Mutating a nanobody against a Streptomyces I36 family protein

The starting design is a nanobody (VHH) with no settled position in its modelled complex with the target, a Streptomyces protein of the peptidase inhibitor I36 family. Every structure here, and every effect on binding, is a computational call and not a measurement.

Target sequence (possibly one domain of the protein): MTSIKIRTFAVALATIGATTLTASSAQAAQQGYDCDTGYVCFYSGPNGTGTRCAWLVDDPDWQGGNIQCNAFSVPRSIYNMGVAGYPDHIAYYQETDYVNRKGCTAPGQYGNLAGTYSIRSHKWHRSC

Starting nanobody: EVQLVESGGGLVQAGGSLRLSCVASGITIRDHILAWYRQPPGNERDWVATIFKDILKYADSVKGRFTVSRDNAKNTLYLQMNSLEPEDTATYYCWDRQTDIWGQGTLVTVSS

Co-folded model of the target and the binder:
């Protein structure tokens, strides 16, 4: 008889963003999220509130280069509208140049982030 | 096999204009998210412009001077660059988000 202790093994860091919901765009809009098709949107407040930053492309440094959005560094919610085609998953990272991945969302996912870390870069991927 | 090939770079004096082309093969770019990036000498690659359907986005440094466009019949992405400045000197790349394919780049040198 093998005693298997189920320790919740926290491969879980990759799944923190997995608390986001996959839903129709109409349902996300009713919850307060505003994000156009093809974009990923991050918000400074929970539930799609606060200042919104939106990208169609990768950004290796949210605060440097030709960034159009450096109004906040600790996003509190996300909505991935990458339904236009592949790659359509968004990985987000604590450091520049896609270092220290904090989470990943599939297309259509929206929800709150932990709010305990800054994000400095994100990249479109085919999968998480 | 998917390829993106840039052309149209060259030497131009400040205040001048150039039009860059990016010809795609192996894909049809009509509904793709396409972007121009540039890499100044000794610096990292930096975003310039994006086109998706009717949505056009530009870096602040090029707004009003650069125009991104697409000709679906020729499967070609364009970057019209006007009022060029020495700071625009870079190798310019096109990128297709859907395939994650980059072109080889075309060098633009703006002399003062």
């Amino acid at each position: 008889m093998t005693s298997i202790k189920i320790r919740t093994f926290a491969v879980a860091l990759a799944t923190i963003g997995a608390t986001t919901l996959t839903a129709s765009s109409a349902q996300a809009a009713q919850q307060g999220y505003d994000c156009d098709t093809g974009y990923v949107c991050f918000y400074s407040g929970p539930n799609g509130t606060g200042t919104r930053c939106a990208w169609l492309v990768d950004d290796p440094d949210w605060q440097g280069g030709n960034i159009q959005c450096n109004a906040f560094s600790v996003p509190r919610s996300i909505y991935n509208m990458g339904v236009a085609g592949y790659p359509d998953h968004i990985a987000y990272y604590q450091e520049t140049d896609y270092v220290n991945r904090k989470g990943c969302t599939a297309p259509g996912q929206y929800g709150n982030l932990a709010g305990t870390y800054s994000i400095r870069s994100h990249k479109w991927h085919r999968s998480c | 096999e998917v390829q993106l090939v840039e052309s149209g770079g060259g030497l131009v004096q400040a205040g001048g204009s150039l039009r860059l082309s990016c010809v795609a093969s192996g894909i049809t770019i009509r509904d793709h998210i396409l972007a121009w990036y540039r890499q100044p000498p000794g610096n990292e690659r930096d975003w310039v412009a994006t086109i998706f359907k009717d949505i056009l986005k530009y870096a602040d440094s090029v707004k009003g001077r650069f125009t991104v466009s697409r000709d679906n019949a020729k499967n070609t992405l364009y970057l019209q660059m006007n009022s060029l400045e020495p700071e625009d000197t870079a190798t310019y790349y096109c990128w297709d988000r859907q395939t994650d394919i980059w072109g080889q780049g075309t060098l633009v040198t703006v002399s003062s």

Residues are numbered sequentially along each chain, not by an antibody scheme. Each step mutates the baseline, which is the best design so far.

Step 1. Is R97M predicted to leave the nanobody binding better or worse than the baseline? Result: Worse, by prediction. The mutation trades a positive charge in CDR3 for a flexible, nonpolar side chain. Neither version docks reliably, so no contact explains the drop, and the starting design stays.

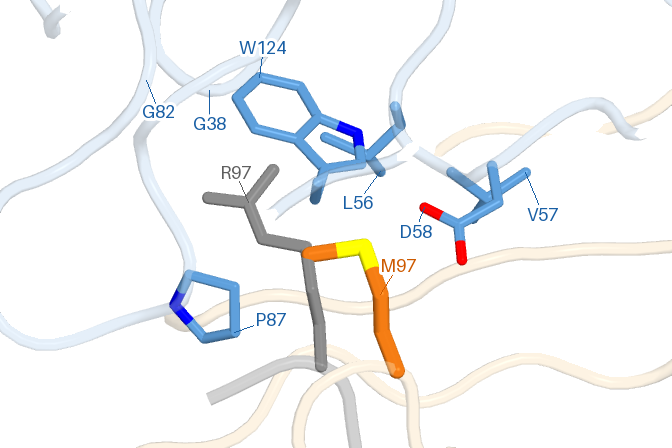
R97M near target residues G38, L56 and W124, with the old side chain in gray, the new one in orange and the target's residues in blue. Each close-up shows one of several predicted models, with close polar atoms joined by dashes; the description keeps to bonds found in a majority of the models.

Step 2. Is the R97N variant expected to bind less well than the baseline? Result: Yes, weaker binding is predicted. Asparagine keeps this CDR3 position polar but gives up arginine's length and charge. The nanobody's placement remains uncertain, and the mutation is dropped.

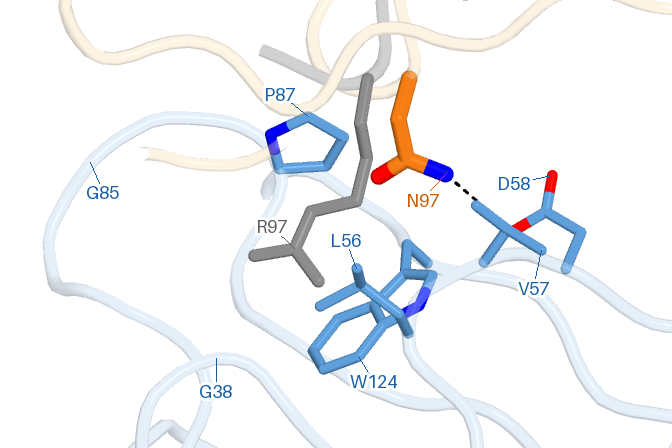
R97N near target residues G38, L56 and W124.

Step 3. What is the computed verdict on T50W: tighter, looser or the same binding? Result: Looser, as modelled. A large aromatic ring replaces a small polar side chain in CDR2. Without a dependable pose before or after, the cause is unclear. T50 stays.

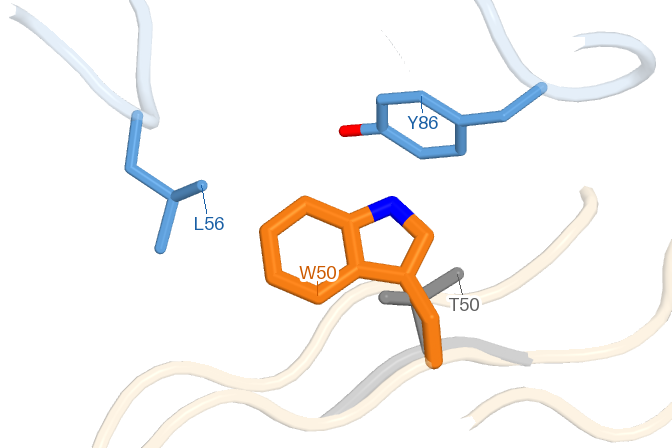
T50W near target residues L56 and Y86, with the old binder laid onto the new pose.

Step 4. Is modelled binding better or worse with F52G? Result: It is predicted to be worse. Glycine removes an aromatic ring from CDR2 and frees the backbone. The complex is still unsettled, so no particular lost contact can be blamed. F52 stays.

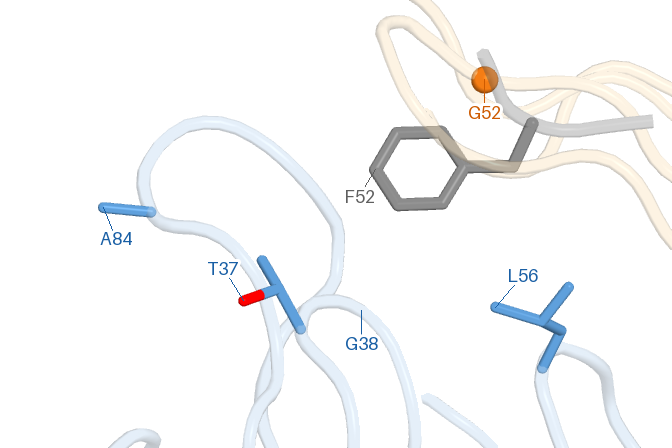
F52G near target residues T37, G38 and L56.

Step 5. Is Q98M predicted to weaken binding? Result: No, better binding is expected. The nanobody now takes a definite position, with M98 in CDR3 resting against the target's loop residue Y86. Methionine's flexible, sulfur-containing chain plausibly suits that aromatic neighbour. Q98M becomes the baseline.

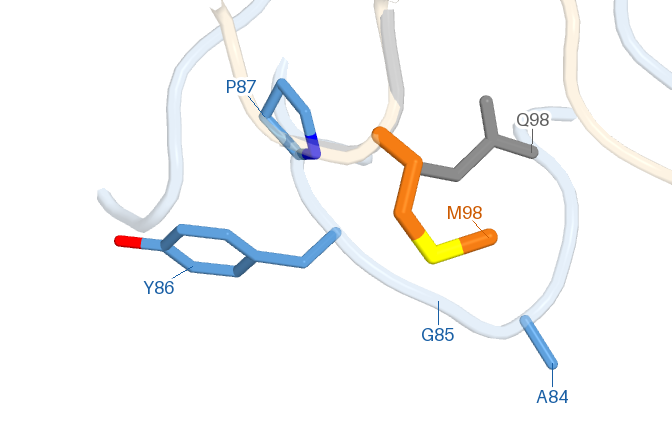
Q98M near target residues G85, Y86 and P87.

Step 6. Is the modelled hold tighter, looser or the same with A35L? Result: Much looser, by prediction. A35 in CDR1 just grazes the target's V57, and with leucine the model no longer places the nanobody reliably. There may be too little room for the larger side chain. A35 stays.

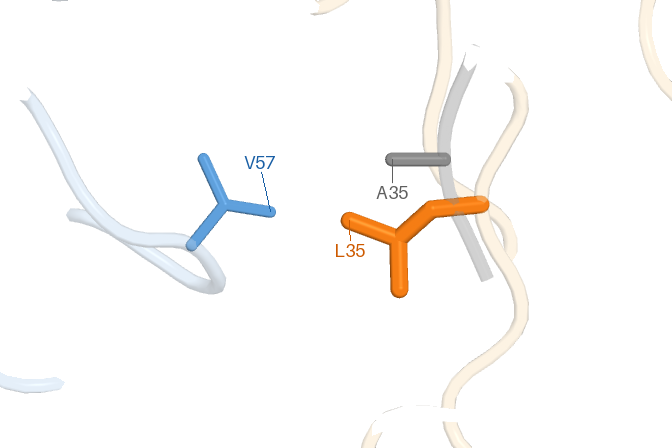
A35L near target residue V57.

Step 7. Does F52L improve on the baseline or fall short? Result: Predicted binding falls short. F52 in CDR2 lies against the target's L56 and V83, while the leucine variant has no stable pose. Leucine is also hydrophobic, so the ring's size or flat shape probably matters. The baseline holds.

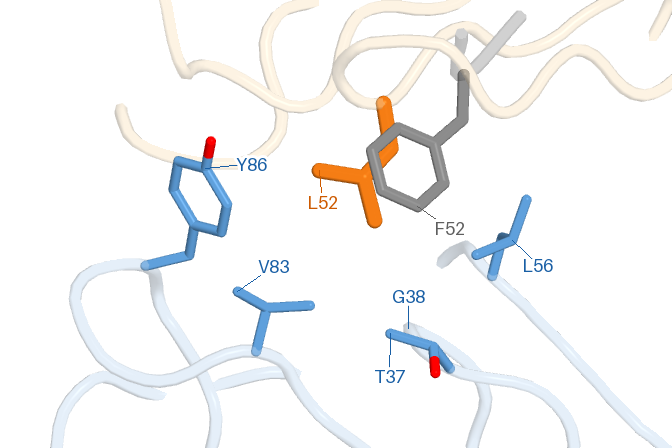
F52L near target residues L56 and V83.

Step 8. Would the T50I variant be expected to bind less well? Result: Yes, weaker binding is predicted. T50 in CDR2 sits against the target's L56 and V57. Isoleucine looks a natural match for these nonpolar residues, yet the docking becomes uncertain. As tryptophan also fares worse, space may be limited here. T50 stays.

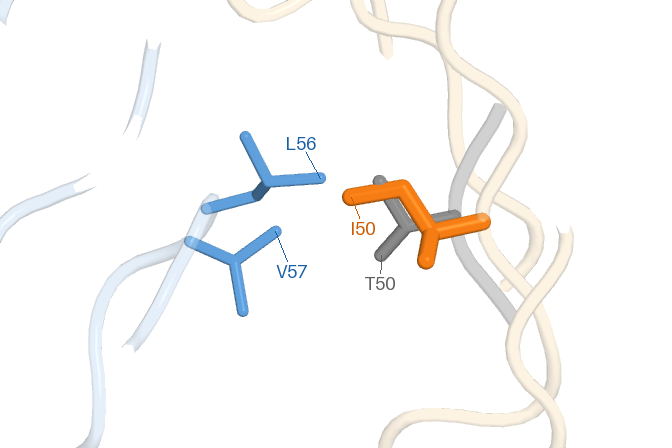
T50I near target residues L56 and V57.

Step 9. How does M98N come out in the prediction: tighter, looser or the same? Result: About the same, as computed. Methionine's packing on the target's Y86 gives way to a hydrogen bond between the backbones of N98 and Y86, and the nanobody's D100 gains contact with the target's P87. The new contacts may offset the old, so this CDR3 position need not be hydrophobic. With no clear gain, M98 stays.

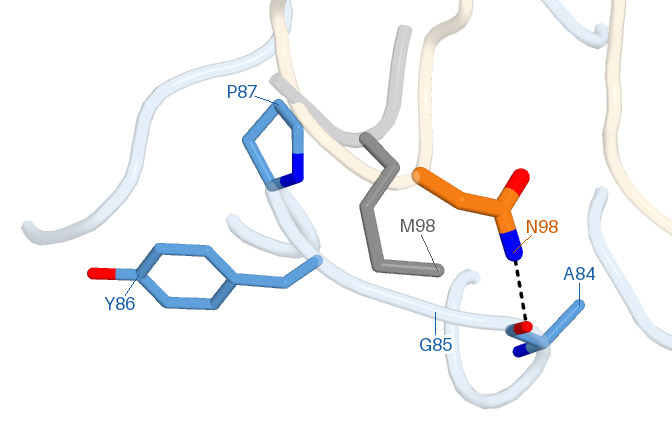
M98N near target residues G85, Y86 and P87.

Step 10. Does R97I leave predicted binding better or worse? Result: Far worse, as modelled. In the baseline, R97 of CDR3 hydrogen-bonds to the backbone of the target's G38 and L56 and lies against W124. Isoleucine's side chain cannot donate hydrogen bonds, which may be why the pose dissolves. The mutation is dropped.

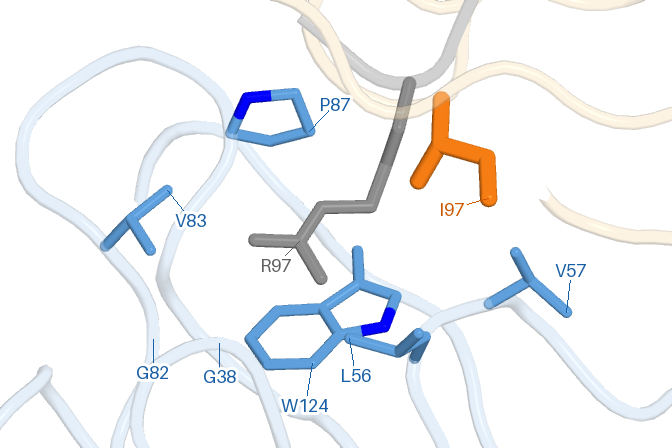
R97I near target residues G38, L56 and W124, with the variant laid onto the earlier design's pose.

Step 11. Is weaker binding predicted for R97S? Result: Yes, much weaker binding is expected. Serine can form hydrogen bonds, but it is uncharged and probably too short to reach the target's G38 and L56 or to cover W124 as arginine does. No clear placement survives, and the baseline holds.

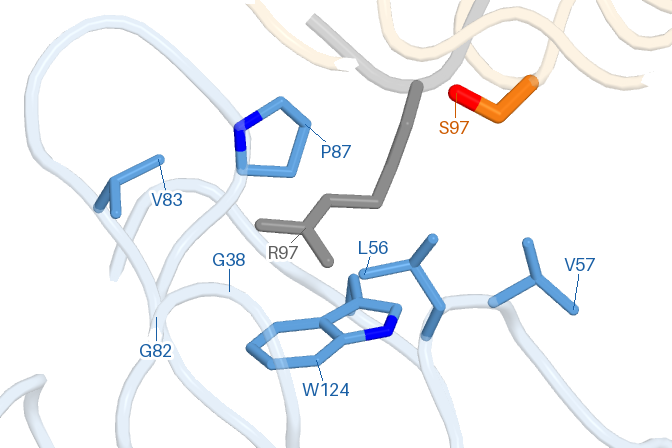
R97S near target residues G38, L56 and W124.

Step 12. What is the computed call on F52S: tighter, looser or the same? Result: Looser, as modelled. A small polar group replaces the ring that meets the target's L56 and V83, and the complex becomes ill-defined. Together with glycine and leucine, this suggests that the site prefers a broad nonpolar surface. F52 stays.

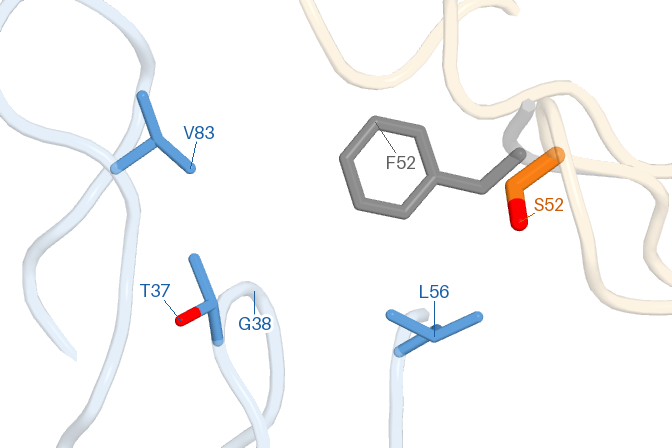
F52S near target residues L56 and V83.

Step 13. Is the nanobody better or worse off with R97Y? Result: Predicted binding is far worse. Tyrosine offers bulk and a hydroxyl, yet no reliable pose remains. A rigid, neutral ring apparently cannot stand in for the flexible, charged chain that reaches the target's backbone at G38 and L56. The mutation is dropped.

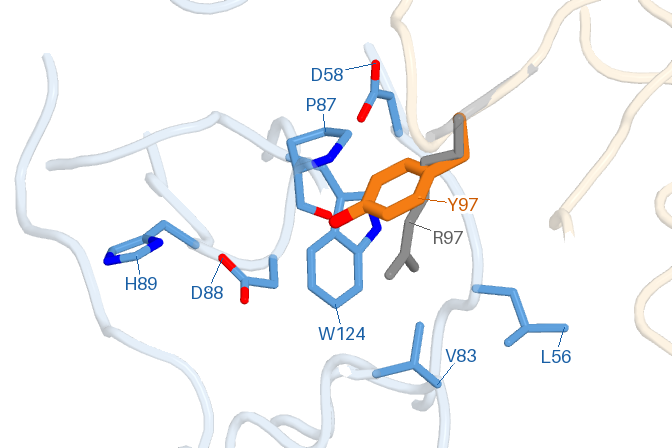
R97Y near target residues L56, P87 and W124, with the variant laid onto the earlier design's pose.

Step 14. Is the R97Q variant expected to bind less well? Result: Yes, far weaker binding is predicted. Glutamine is flexible and can donate hydrogen bonds, but arginine's hold on the target's G38, L56 and W124 gives way to uncertain docking. Polarity alone seems insufficient without positive charge or greater reach. The baseline holds.

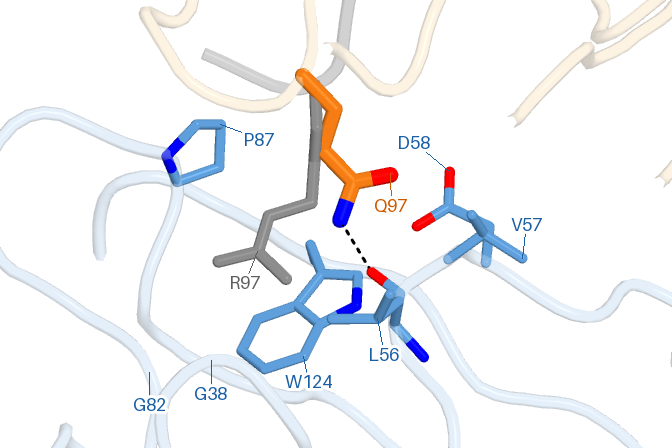
R97Q near target residues G38, L56 and W124.

Step 15. Is modelled binding tighter, looser or the same with H32R? Result: Much tighter, by prediction. H32 in CDR1 makes no consistent contact with the target, whereas arginine brushes its Y86. Meanwhile the nanobody's R97 loses its hydrogen bond to the target's G38 backbone. These small changes do not explain so large a gain. H32R joins Q98M in the baseline.

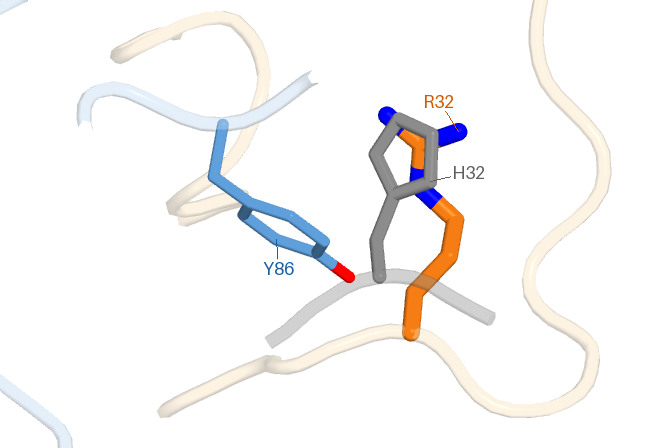
H32R near target residue Y86.

Step 16. Does R32G fare better or worse than the baseline? Result: Far worse, as computed. Glycine still grazes the target's Y86, and the nanobody's R97 regains its bond to the target's G38. However, the nanobody's D100 now lies near the target's D58, bringing negative charges together. That repulsion, or a floppier CDR1, may account for the loss. R32 stays.

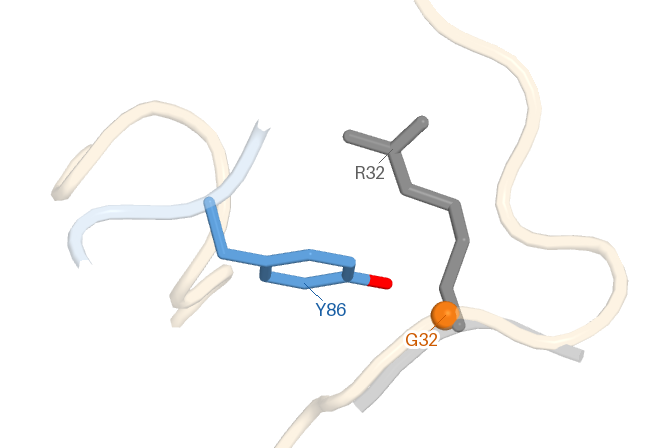
R32G near target residue Y86.

Step 17. Is the R97K variant predicted to bind less well? Result: No, much better binding is expected. In this baseline, R97 hydrogen-bonds to the backbone of the target's L56 and P87 and rests on Y86 and W124. Lysine keeps all of that except the P87 bond. Unlike the neutral replacements, it remains long and positive, and its smaller tip may fit more easily, though the contacts do not explain the size of the gain. R97K is carried forward.

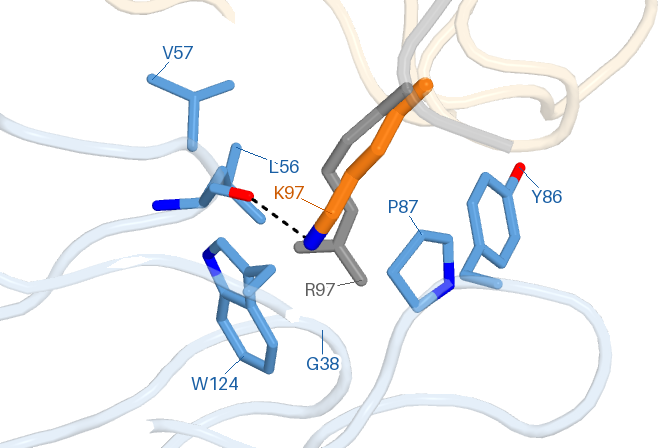
R97K near target residues L56, Y86, P87 and W124.

Step 18. What is the computed verdict on M98T: tighter, looser or the same? Result: Much looser, by prediction. M98 now lies against the target's G85 and Y86, and its backbone hydrogen-bonds to the target's R126. With threonine, the placement becomes unreliable. Since polar asparagine was tolerated on an earlier baseline, threonine's branching next to the backbone is a likelier culprit than its polarity. M98 stays.

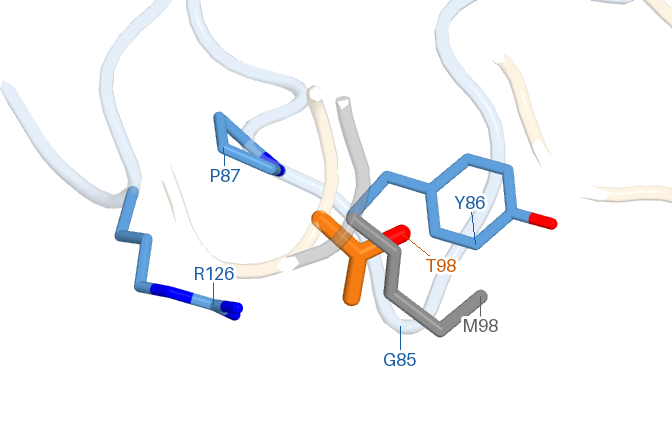
M98T near target residues G85, Y86 and R126.

Step 19. Does I55Q leave modelled binding better or worse? Result: Neither; predicted binding is about equal. I55 in CDR2 sits against Y39, on a target strand. Glutamine keeps that contact and adds a hydrogen bond to it, and the nanobody's K57 also comes to rest on Y39. The extra contacts bring no clear benefit, perhaps because the polar group must shed water to make them. I55 stays.

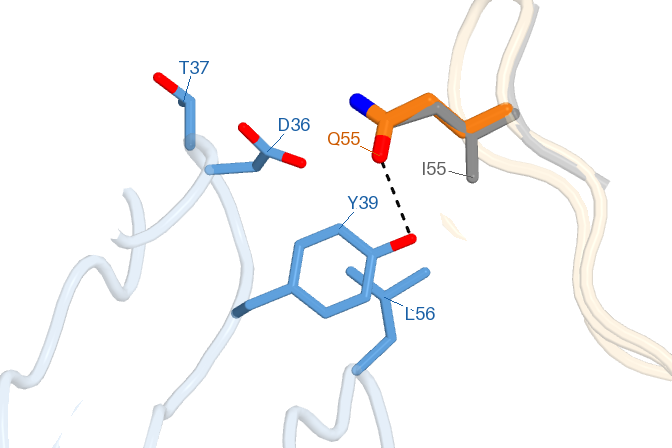
I55Q near target residues T37, Y39 and L56.

The best design overall is H32R/R97K/Q98M. It has a well-defined modelled interface and is predicted to bind far better than the starting design.

Final nanobody: EVQLVESGGGLVQAGGSLRLSCVASGITIRDRILAWYRQPPGNERDWVATIFKDILKYADSVKGRFTVSRDNAKNTLYLQMNSLEPEDTATYYCWDKMTDIWGQGTLVTVSS

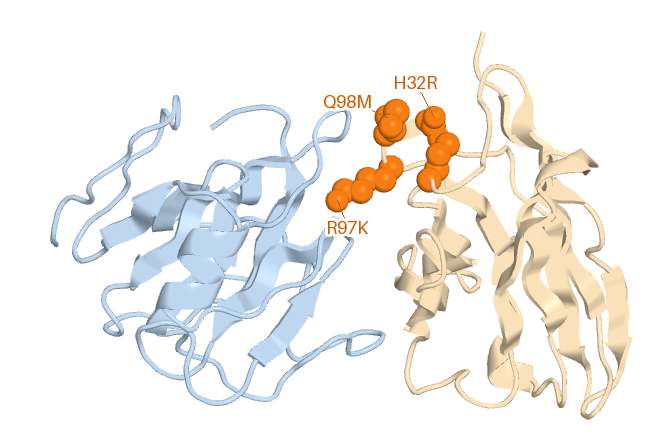
The whole final complex, with the target in pale blue, the binder in pale orange and the side chains that differ from the start as orange spheres.

What does this target want from a binder? The predictions favor a nanobody that engages the target's loops around L56 and Y86. Nanobody position 97 is central and calls for a long, flexible, positive side chain that can donate a hydrogen bond to the L56 backbone while lying against Y86 and W124. Lysine does best, and every neutral replacement tried does worse than arginine. At position 98, methionine covers the target's G85 and Y86, with asparagine comparable where tested. At position 32, arginine is favored over histidine and glycine, although its direct contact is slight at most.

In CDR2, the predictions favor a small threonine at 50 and an aromatic phenylalanine at 52, both against the target's L56, while either isoleucine or glutamine serves at 55 against Y39. Other modelled contacts come from nanobody residues that are never mutated, so their preferences are untested: I33 meets the target's Y86, W95 meets V57, and D46, W47, A59 and S61 gather around the loop from G65 to Q68, chiefly at N66.

The predictions argue against added bulk at nanobody positions 35 and 50, a smaller side chain at 52, loss of the positive charge at 32 or 97, and threonine at 98. Bringing an acidic residue near the target's D58 may also be costly.